# A nanobody against a VRR-NUC domain-containing protein

The target is a VRR-NUC domain-containing protein, possibly just one domain of it. Its site combines strand residues with neighboring helices and loops.

Target sequence: MRTEKDIENYLKKKTKGLCLKFTSPGTIGVPDRIVVMNTGTFFVEVKAPGKKPRPSQVAMHKKIKEAGQHVWVVDSYESVDMALKEMENWV

Starting nanobody: QVQLQESGGGLVQAGGSLRLSCTTSGFTISTAVVSWFRQAPGEEREFVGAIDTVVDEIDYADSVKGRFTISRDNAKNTFYLQMNSLKTEDTAVYYCAKVFGLGDPRPPRPVAYWGQGTQVTVSS

In silico complex, binder last:
């Protein structure tokens, strides 16, 4: 059974760029990773298979989107591949 | 390869009902925002409704609220648009779309992938 850590490691391995741990001391609910590549900078929340973001994470995702930026939630290798393909094709 | 394919379009009399399907492949629908758009001849593509599958939230354009219902079947990788009480102004090509990231599907938010579209014609 794949874990959240397995999915996070897959994201790190498959990212064509930087996949940095994102923290914001004093702010709850920030996404786990910031992905930096030649097309842009993107936020990724990593969950164990079938798990959903906590309410504080959902609220933070809305704030990031309101600021004009983009968030993905990934919980499988397929969802990681999809997210990265979208990021790679961003214009 | 990401694909979205609409089906179920056709000719229907005003007041009638039609159900559109959007079968998807190449992405996980349980972590996506998928939306329906429509485009009448000479008009811009118009938001109809969307489902954010991460938080199980559904939103509808005011013009269709109460008449159209979005649903999904994760096992079949399929989204549905049930259209009831159809009006001639609902005549359009209907598209399903995968929204970029977990973005708000309303314009001006970007769409990552479009379906090919299916024609719906509502006759008086």
């Amino acid at each position: 059974m794949r874990t959240e850590k397995d999915i996070e490691n897959y994201l790190k391995k498959k990212t064509k760029g930087l996949c940095l741990k994102f923290t914001s001391p004093g702010t709850i609910g920030v996404p786990d990773r910031i992905v930096v590549m030649n097309t842009g900078t993107f936020f990724v929340e990593v969950k164990a298979p079938g798990k959903k973001p906590r309410p504080s994470q959902v609220a933070m995702h809305k704030k990031i989107k309101e600021a004009g930026q983009h968030v993905w939630v990934v919980d499988s290798y397929e969802s990681v591949d999809m997210a990265l393909k979208e990021m790679e094709n961003w214009v | 390869q990401v694909q979205l394919q609409e089906s179920g379009g056709g000719l229907v009399q005003a007041g009638g009902s039609l159900r559109l399907s959007c079968t998807t492949s190449g992405f996980t629908i349980s972590t996506a925002v998928v939306s329906w758009f429509r485009q009448a001849p000479g008009e811009e593509r118009e938001f109809v409704g969307a489902i954010d599958t991460v938080v199980d939230e559904i939103d509808y354009a005011d013009s269709v609220k109460g008449r159209f219902t979005i649903s999904r079947d994760n096992a079949k990788n399929t989204f549905y648009l049930q259209m009831n009480s159809l009006k001639t102004e609902d005549t359009a090509v209907y598209y399903c779309a995968k929204v970029f990231g977990l973005g708000d599907p309303r314009p001006p938010r970007p769409v990552a992938y479009w379906g090919q579209g299916t024609q719906v014609t509502v006759s008086s």

All structures and binding changes here are computational predictions, not experimental observations. Numbering is sequential along each chain and follows no antibody scheme. Each round makes one or more swaps in the current lead, the best design so far.

## CDR3 at the target's strands and Trp90

Round 1 is P110S, and this variant is predicted to bind more favorably than the starting design. Pro110 in CDR3 rests against target Trp90, whereas serine makes no lasting target contact. The contacts alone do not explain the gain. P110S is carried forward.

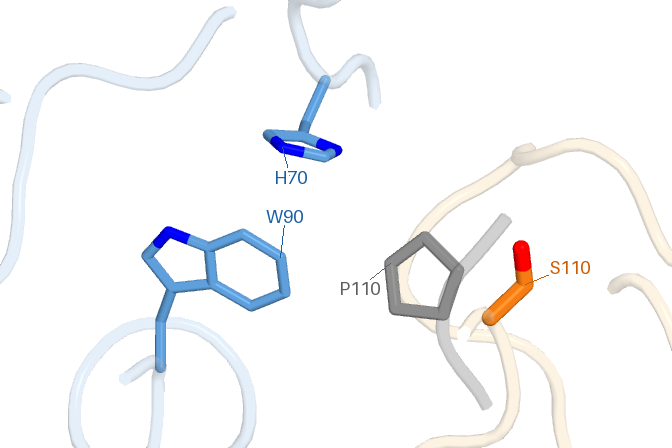
P110S near target His70 and Trp90, with the old side chain in gray, the new one in orange and target residues in blue. Dashes in these pictures mark polar contacts in a single prediction; the text follows the consensus of the predictions, so the two can differ.

Round 2 is L102Y, and the prediction, in short, is much worse. Leu102 in CDR3 lies against target Val71, Trp72 and Val73, and its backbone hydrogen-bonds to target Lys65 and the Val71 backbone. Tyrosine keeps the Val71 bond but trades the rest for packing against target His61. Elsewhere, a backbone hydrogen bond forms from binder Phe100 to target His70, and another disappears between binder Phe27 and target Glu78. The ring may be too bulky to lie along the strand as leucine does, and the swap is dropped.

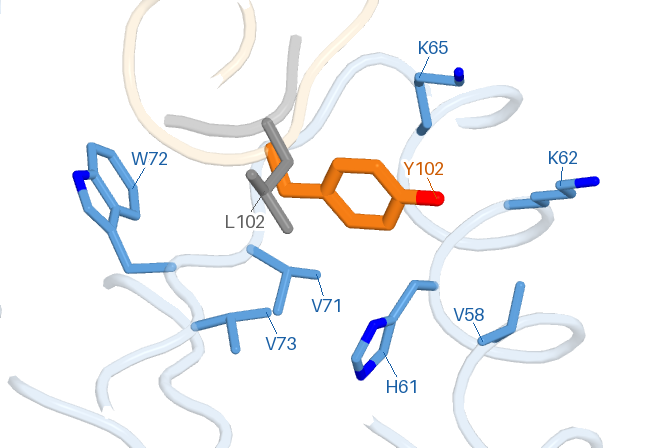
L102Y with target His61, Lys65, Val71, Trp72 and Val73.

## CDR1 and CDR2 at the target's loops and helices

Round 3 is T31F, and predicted affinity rises as a result. In the current lead, Thr31 of CDR1 touches target Asp75, while phenylalanine also reaches target Val73. Binder Phe100 adds target Met87, although binder Phe27 loses target Glu78 and Met82, and binder Val54 loses target Val73. The larger ring plausibly covers this nonpolar spot well enough to outweigh those losses. The lead now carries P110S+T31F.

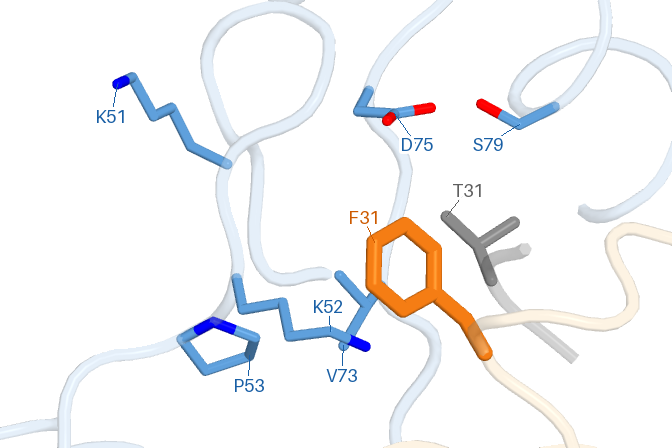
T31F with target Lys52, Pro53, Val73 and Asp75.

Round 4 is V55L, which is computed to bind about as favorably as the current lead. Val55 in CDR2 contacts target Val58, and the longer leucine extends to target Lys62 as well. Binder Asp52 gains a salt bridge with target Lys65, while binder Val54 leaves target Pro53. These changes may roughly cancel, and the lead is unchanged.

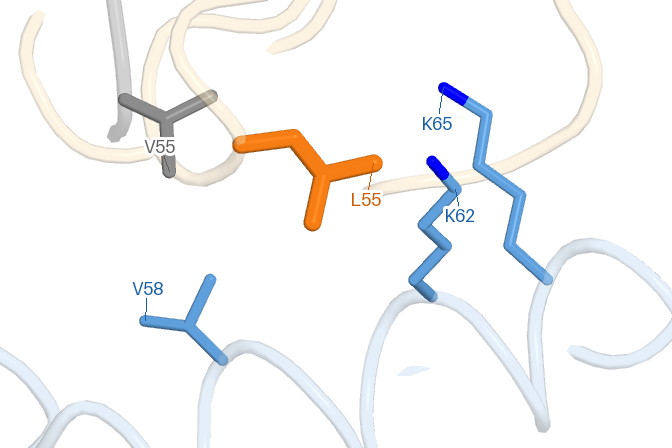
V55L with target Val58, Lys62 and Lys65.

## Around target Trp72 and Glu86, and the flanking contacts

Round 5 is G101S+L102T, and the computed verdict is much worse. In the lead, these CDR3 residues bond through their backbones, Gly101 to target Glu86 and Leu102 to the backbone of target Val71. The variant cannot be placed reliably on the target, so there are no new contacts to interpret. Neither swap can be blamed alone, and neither is kept.

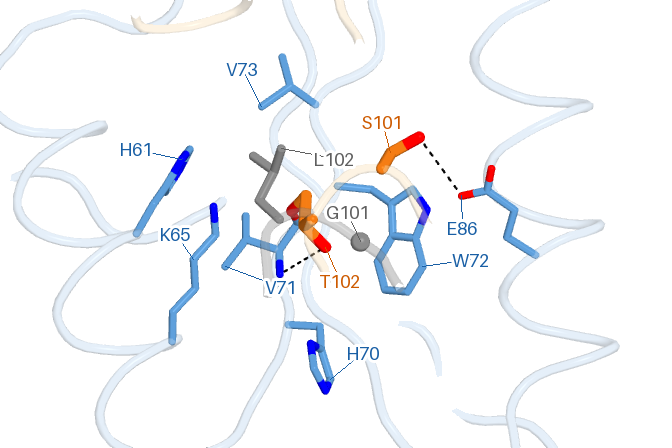
G101S+L102T with target His70, Val71, Trp72 and Glu86.

Round 6 is V111E, and a great deal of predicted affinity is lost. Val111 in CDR3 only grazes target Trp90. Glutamate settles against it, but binder Phe100 comes away from target Phe42, His70 and Trp72. New packing of binder Val2 on target Met82 and a salt bridge from binder Asp52 to target Lys65 do not compensate. A charge here may shift the loop and unseat the Phe100 ring. Valine stays.

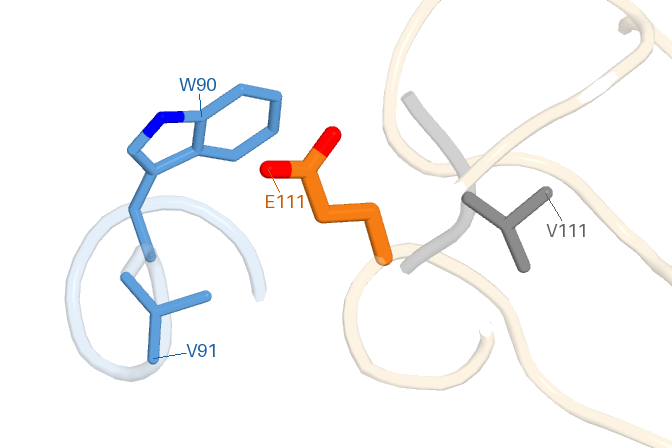
V111E beside target Trp90 and Val91.

Round 7 is T28F+F100L, and the variant is predicted to bind less favorably than the current lead. CDR1 position 28 touches target Ser79 with either side chain. Phe100 in CDR3 nestles among target Phe42, His70, Trp72, Glu86, Met87 and Trp90, and leucine no longer reaches Phe42 or Met87. Poorer filling of this largely aromatic pocket is a likely cause, though the swaps are not tested separately. Both are dropped.

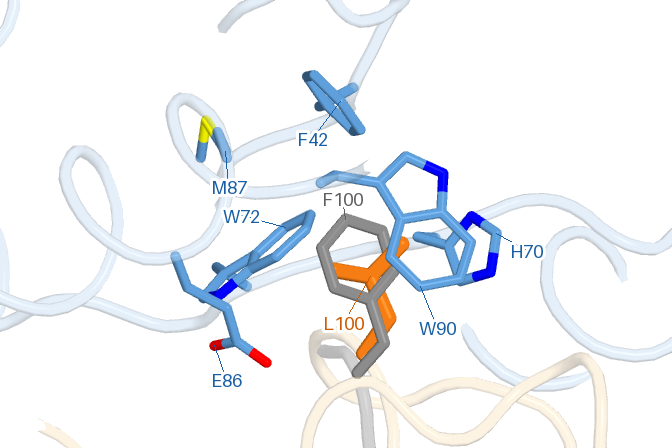
F100L among target Phe42, His70, Trp72, Glu86, Met87 and Trp90.

Round 8 is T53F, and the prediction, in a word, is worse. Thr53 in CDR2 just brushes target Lys52. The phenylalanine variant hydrogen-bonds to that lysine through its backbone, but the ring finds no packing partner on the target. The contacts give no clear reason for the loss, and threonine stays.

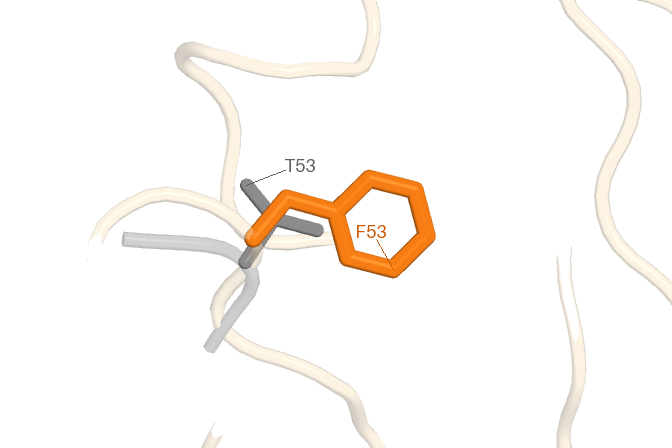
T53F, with no target residue near enough to be drawn.

Round 9 is F100R+A112S, and predicted affinity falls sharply as a result. Of the pocket contacts made by binder Phe100, arginine retains only target Trp90. Further along CDR3, serine keeps the packing of Ala112 against target Glu86 and adds a hydrogen bond to it. Binder Phe27 and Lys98 also meet target Met82, and the backbone of binder Leu102 bonds to target Lys65. A charged side chain probably suits the nonpolar pocket poorly, though this round alone cannot separate the swaps. The lead is unchanged.

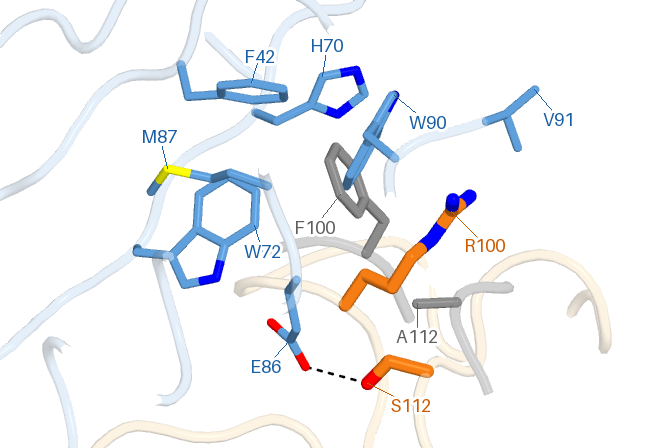
F100R+A112S with target Phe42, His70, Trp72, Glu86, Met87 and Trp90.

Round 10 is S110G, which is expected from the simulated complex to bind less favorably than the current lead. Binder Ser110 has at most a glancing contact with target Trp90, and glycine has no stable one. Glycine may make this stretch of CDR3 too flexible, but the contacts cannot show that. Serine stays.

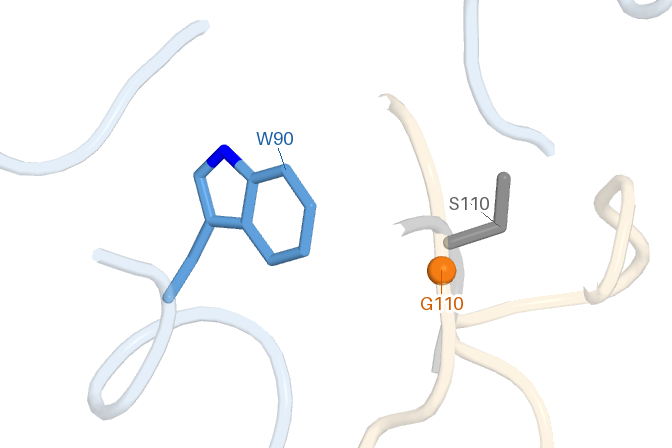
S110G near target Trp90.

Round 11 is E57D, and its predicted effect is best summed up as neutral. Neither glutamate nor aspartate at this CDR2 position holds a persistent target contact in these models. Shortening the side chain while keeping its charge appears to matter little here, and the lead keeps Glu57.

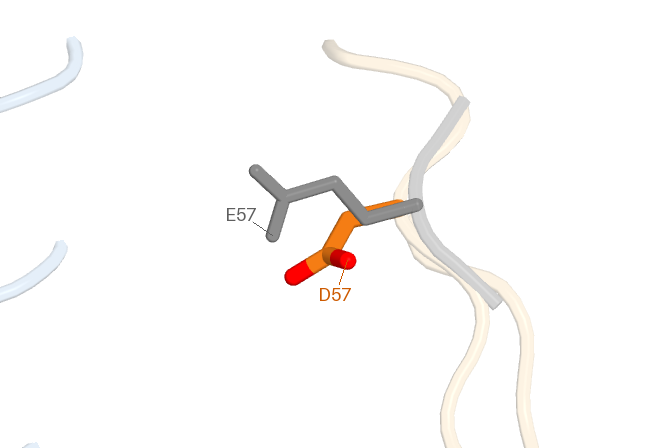
E57D, with no target residue close enough to appear.

Round 12 is F100S, and it costs predicted affinity. Serine touches target Trp90 but gives up the ring's packing against target Phe42, His70, Trp72, Glu86 and Met87. Its backbone hydrogen bond to target His70 and a salt bridge from binder Asp52 to target Lys65 do not make up the difference. This single swap supports the inference that the pocket prefers a large aromatic group, and Phe100 stays.

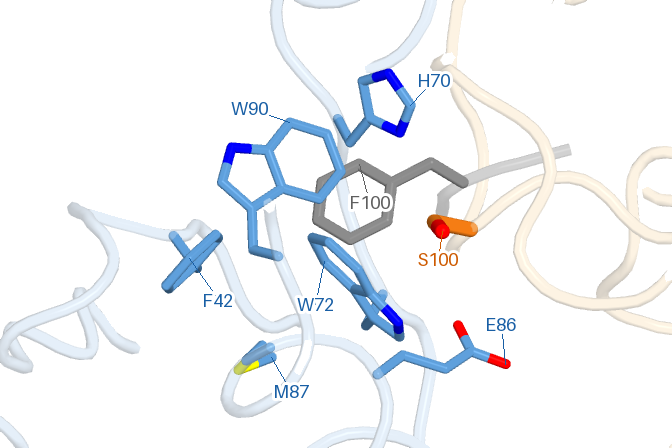
F100S among target Phe42, His70, Trp72, Glu86, Met87 and Trp90.

## CDR3 and CDR2 at the target's strands and helices

Round 13 is G101Y, and this variant is computed to bind far less favorably than the current lead. The backbone hydrogen bond from binder Gly101 to target Glu86 is lost. Tyrosine instead hydrogen-bonds to target His61 and lies against target His61, Val71 and Val73. Binder Leu102 now meets target Val58, His61 and Lys62, while binder Val55 loses target Val58 and binder Phe100 loses target Phe42 and Glu86. Making room for the ring seems to push CDR3 into a poorer position despite the new contacts. Glycine stays.

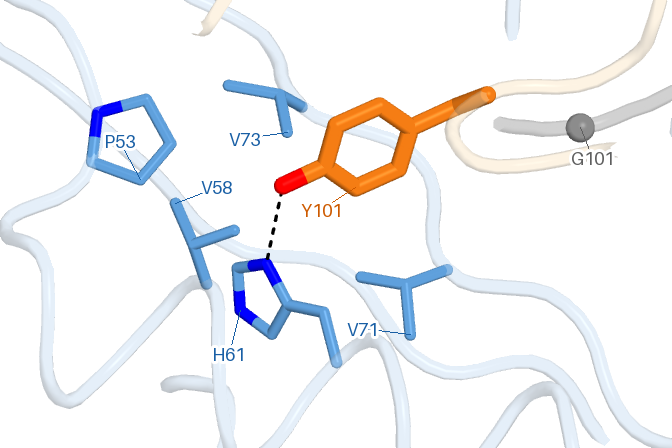
G101Y, with the old binder laid onto the new pose, near target Pro53, Val58, His61, Val71 and Val73.

Round 14 is F100L+G101S, and the prediction, put briefly, is much worse. In the lead, binder Phe100 fills the aromatic pocket and binder Gly101 bonds to target Glu86, but the variant yields no trustworthy pose. G101S is shared with round 5, which ends the same way. That casts suspicion on the serine without isolating it, and both swaps are dropped.

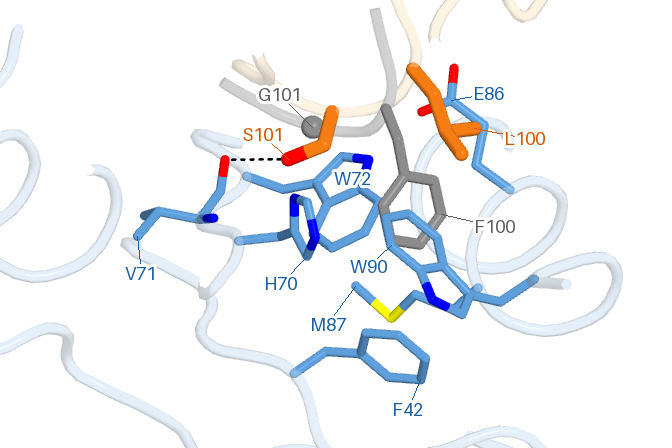
F100L+G101S with target Phe42, His70, Trp72, Glu86 and Trp90.

Round 15 is V55L+A112S, and predicted affinity is gained. As in round 4, binder Leu55 adds target Lys62 to valine's contact with target Val58, binder Asp52 pairs with target Lys65, and binder Val54 leaves target Pro53. Binder Ser112 packs against target Glu86 as alanine does, and also hydrogen-bonds to it. V55L alone is about neutral on the same lead, so the gain points to A112S, by itself or together with leucine. A small hydroxyl is a plausible partner for a carboxylate. Both swaps are carried forward.

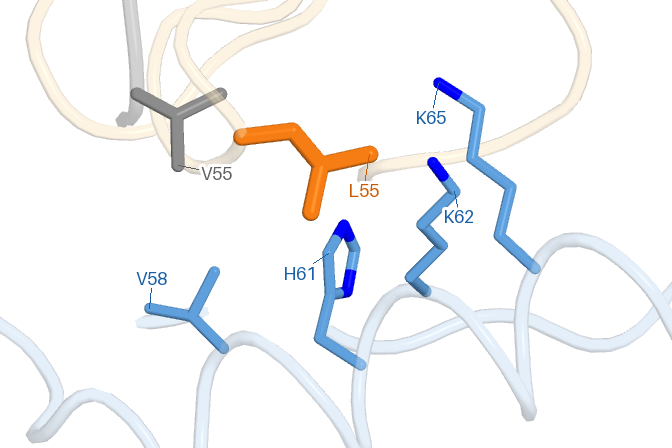
V55L with target Val58, His61, Lys62 and Lys65.

Round 16 is G101N, which is modelled to bind far less favorably than the current lead. Asparagine keeps glycine's backbone bond to target Glu86, presses against target His70 and Trp72, and hydrogen-bonds to the backbone of target Val71. The backbone of binder Leu102 gains a bond to target Lys65, but binder Asp52 loses its salt bridge to that lysine. Binder Phe100 withdraws from target Phe42 and Met87, and binder Arg72 comes close to the like-charged target Lys52. As with tyrosine, a side chain here appears to unsettle the neighboring ring. The swap is dropped.

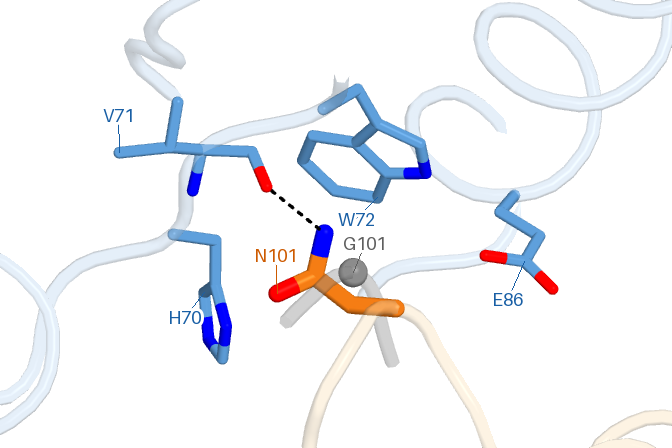
G101N with target His70, Val71, Trp72 and Glu86.

## The whole interface

The best design is T31F+V55L+P110S+A112S. It is predicted to bind far better than the starting nanobody, and its interface is modelled with confidence.

Final sequence: QVQLQESGGGLVQAGGSLRLSCTTSGFTISFAVVSWFRQAPGEEREFVGAIDTVLDEIDYADSVKGRFTISRDNAKNTFYLQMNSLKTEDTAVYYCAKVFGLGDPRPPRSVSYWGQGTQVTVSS

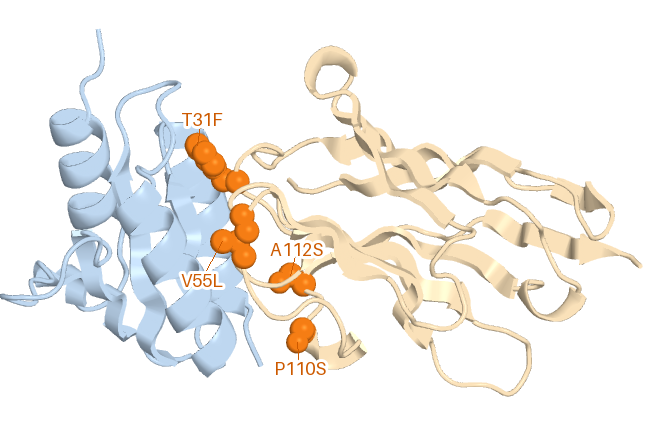
The whole final complex, with the target in pale blue, the binder in pale orange and the side chains changed by T31F+V55L+P110S+A112S as orange spheres.

The predictions favor an interface centered on CDR3. Binder position 100 is best served by phenylalanine, filling the pocket of target Phe42, His70, Trp72, Met87 and Trp90. Position 101 favors glycine, with its backbone bonded to target Glu86, and position 102 favors leucine, paired backbone to backbone with target Val71. Target Glu86 is further engaged by a salt bridge from binder Lys98, packing from binder Tyr113 and a small hydrogen-bond donor at binder position 112.

Around this core, the models favor an aromatic ring at binder position 31, against target Lys52, Val73 and Asp75, and serine over proline or glycine at binder position 110. In CDR2, valine or leucine at position 55 covers target Val58. Acidic binder Asp52 and Glu57 pair with target Lys65 and Lys62 respectively in the final model, though no round isolates the value of those bridges.

The predictions argue against any side chain at binder position 101, a small or charged one at 100, tyrosine at 102, glutamate at 111 and phenylalanine at 53. In these rounds, extra contacts elsewhere never make up for loosening the fit of binder Phe100.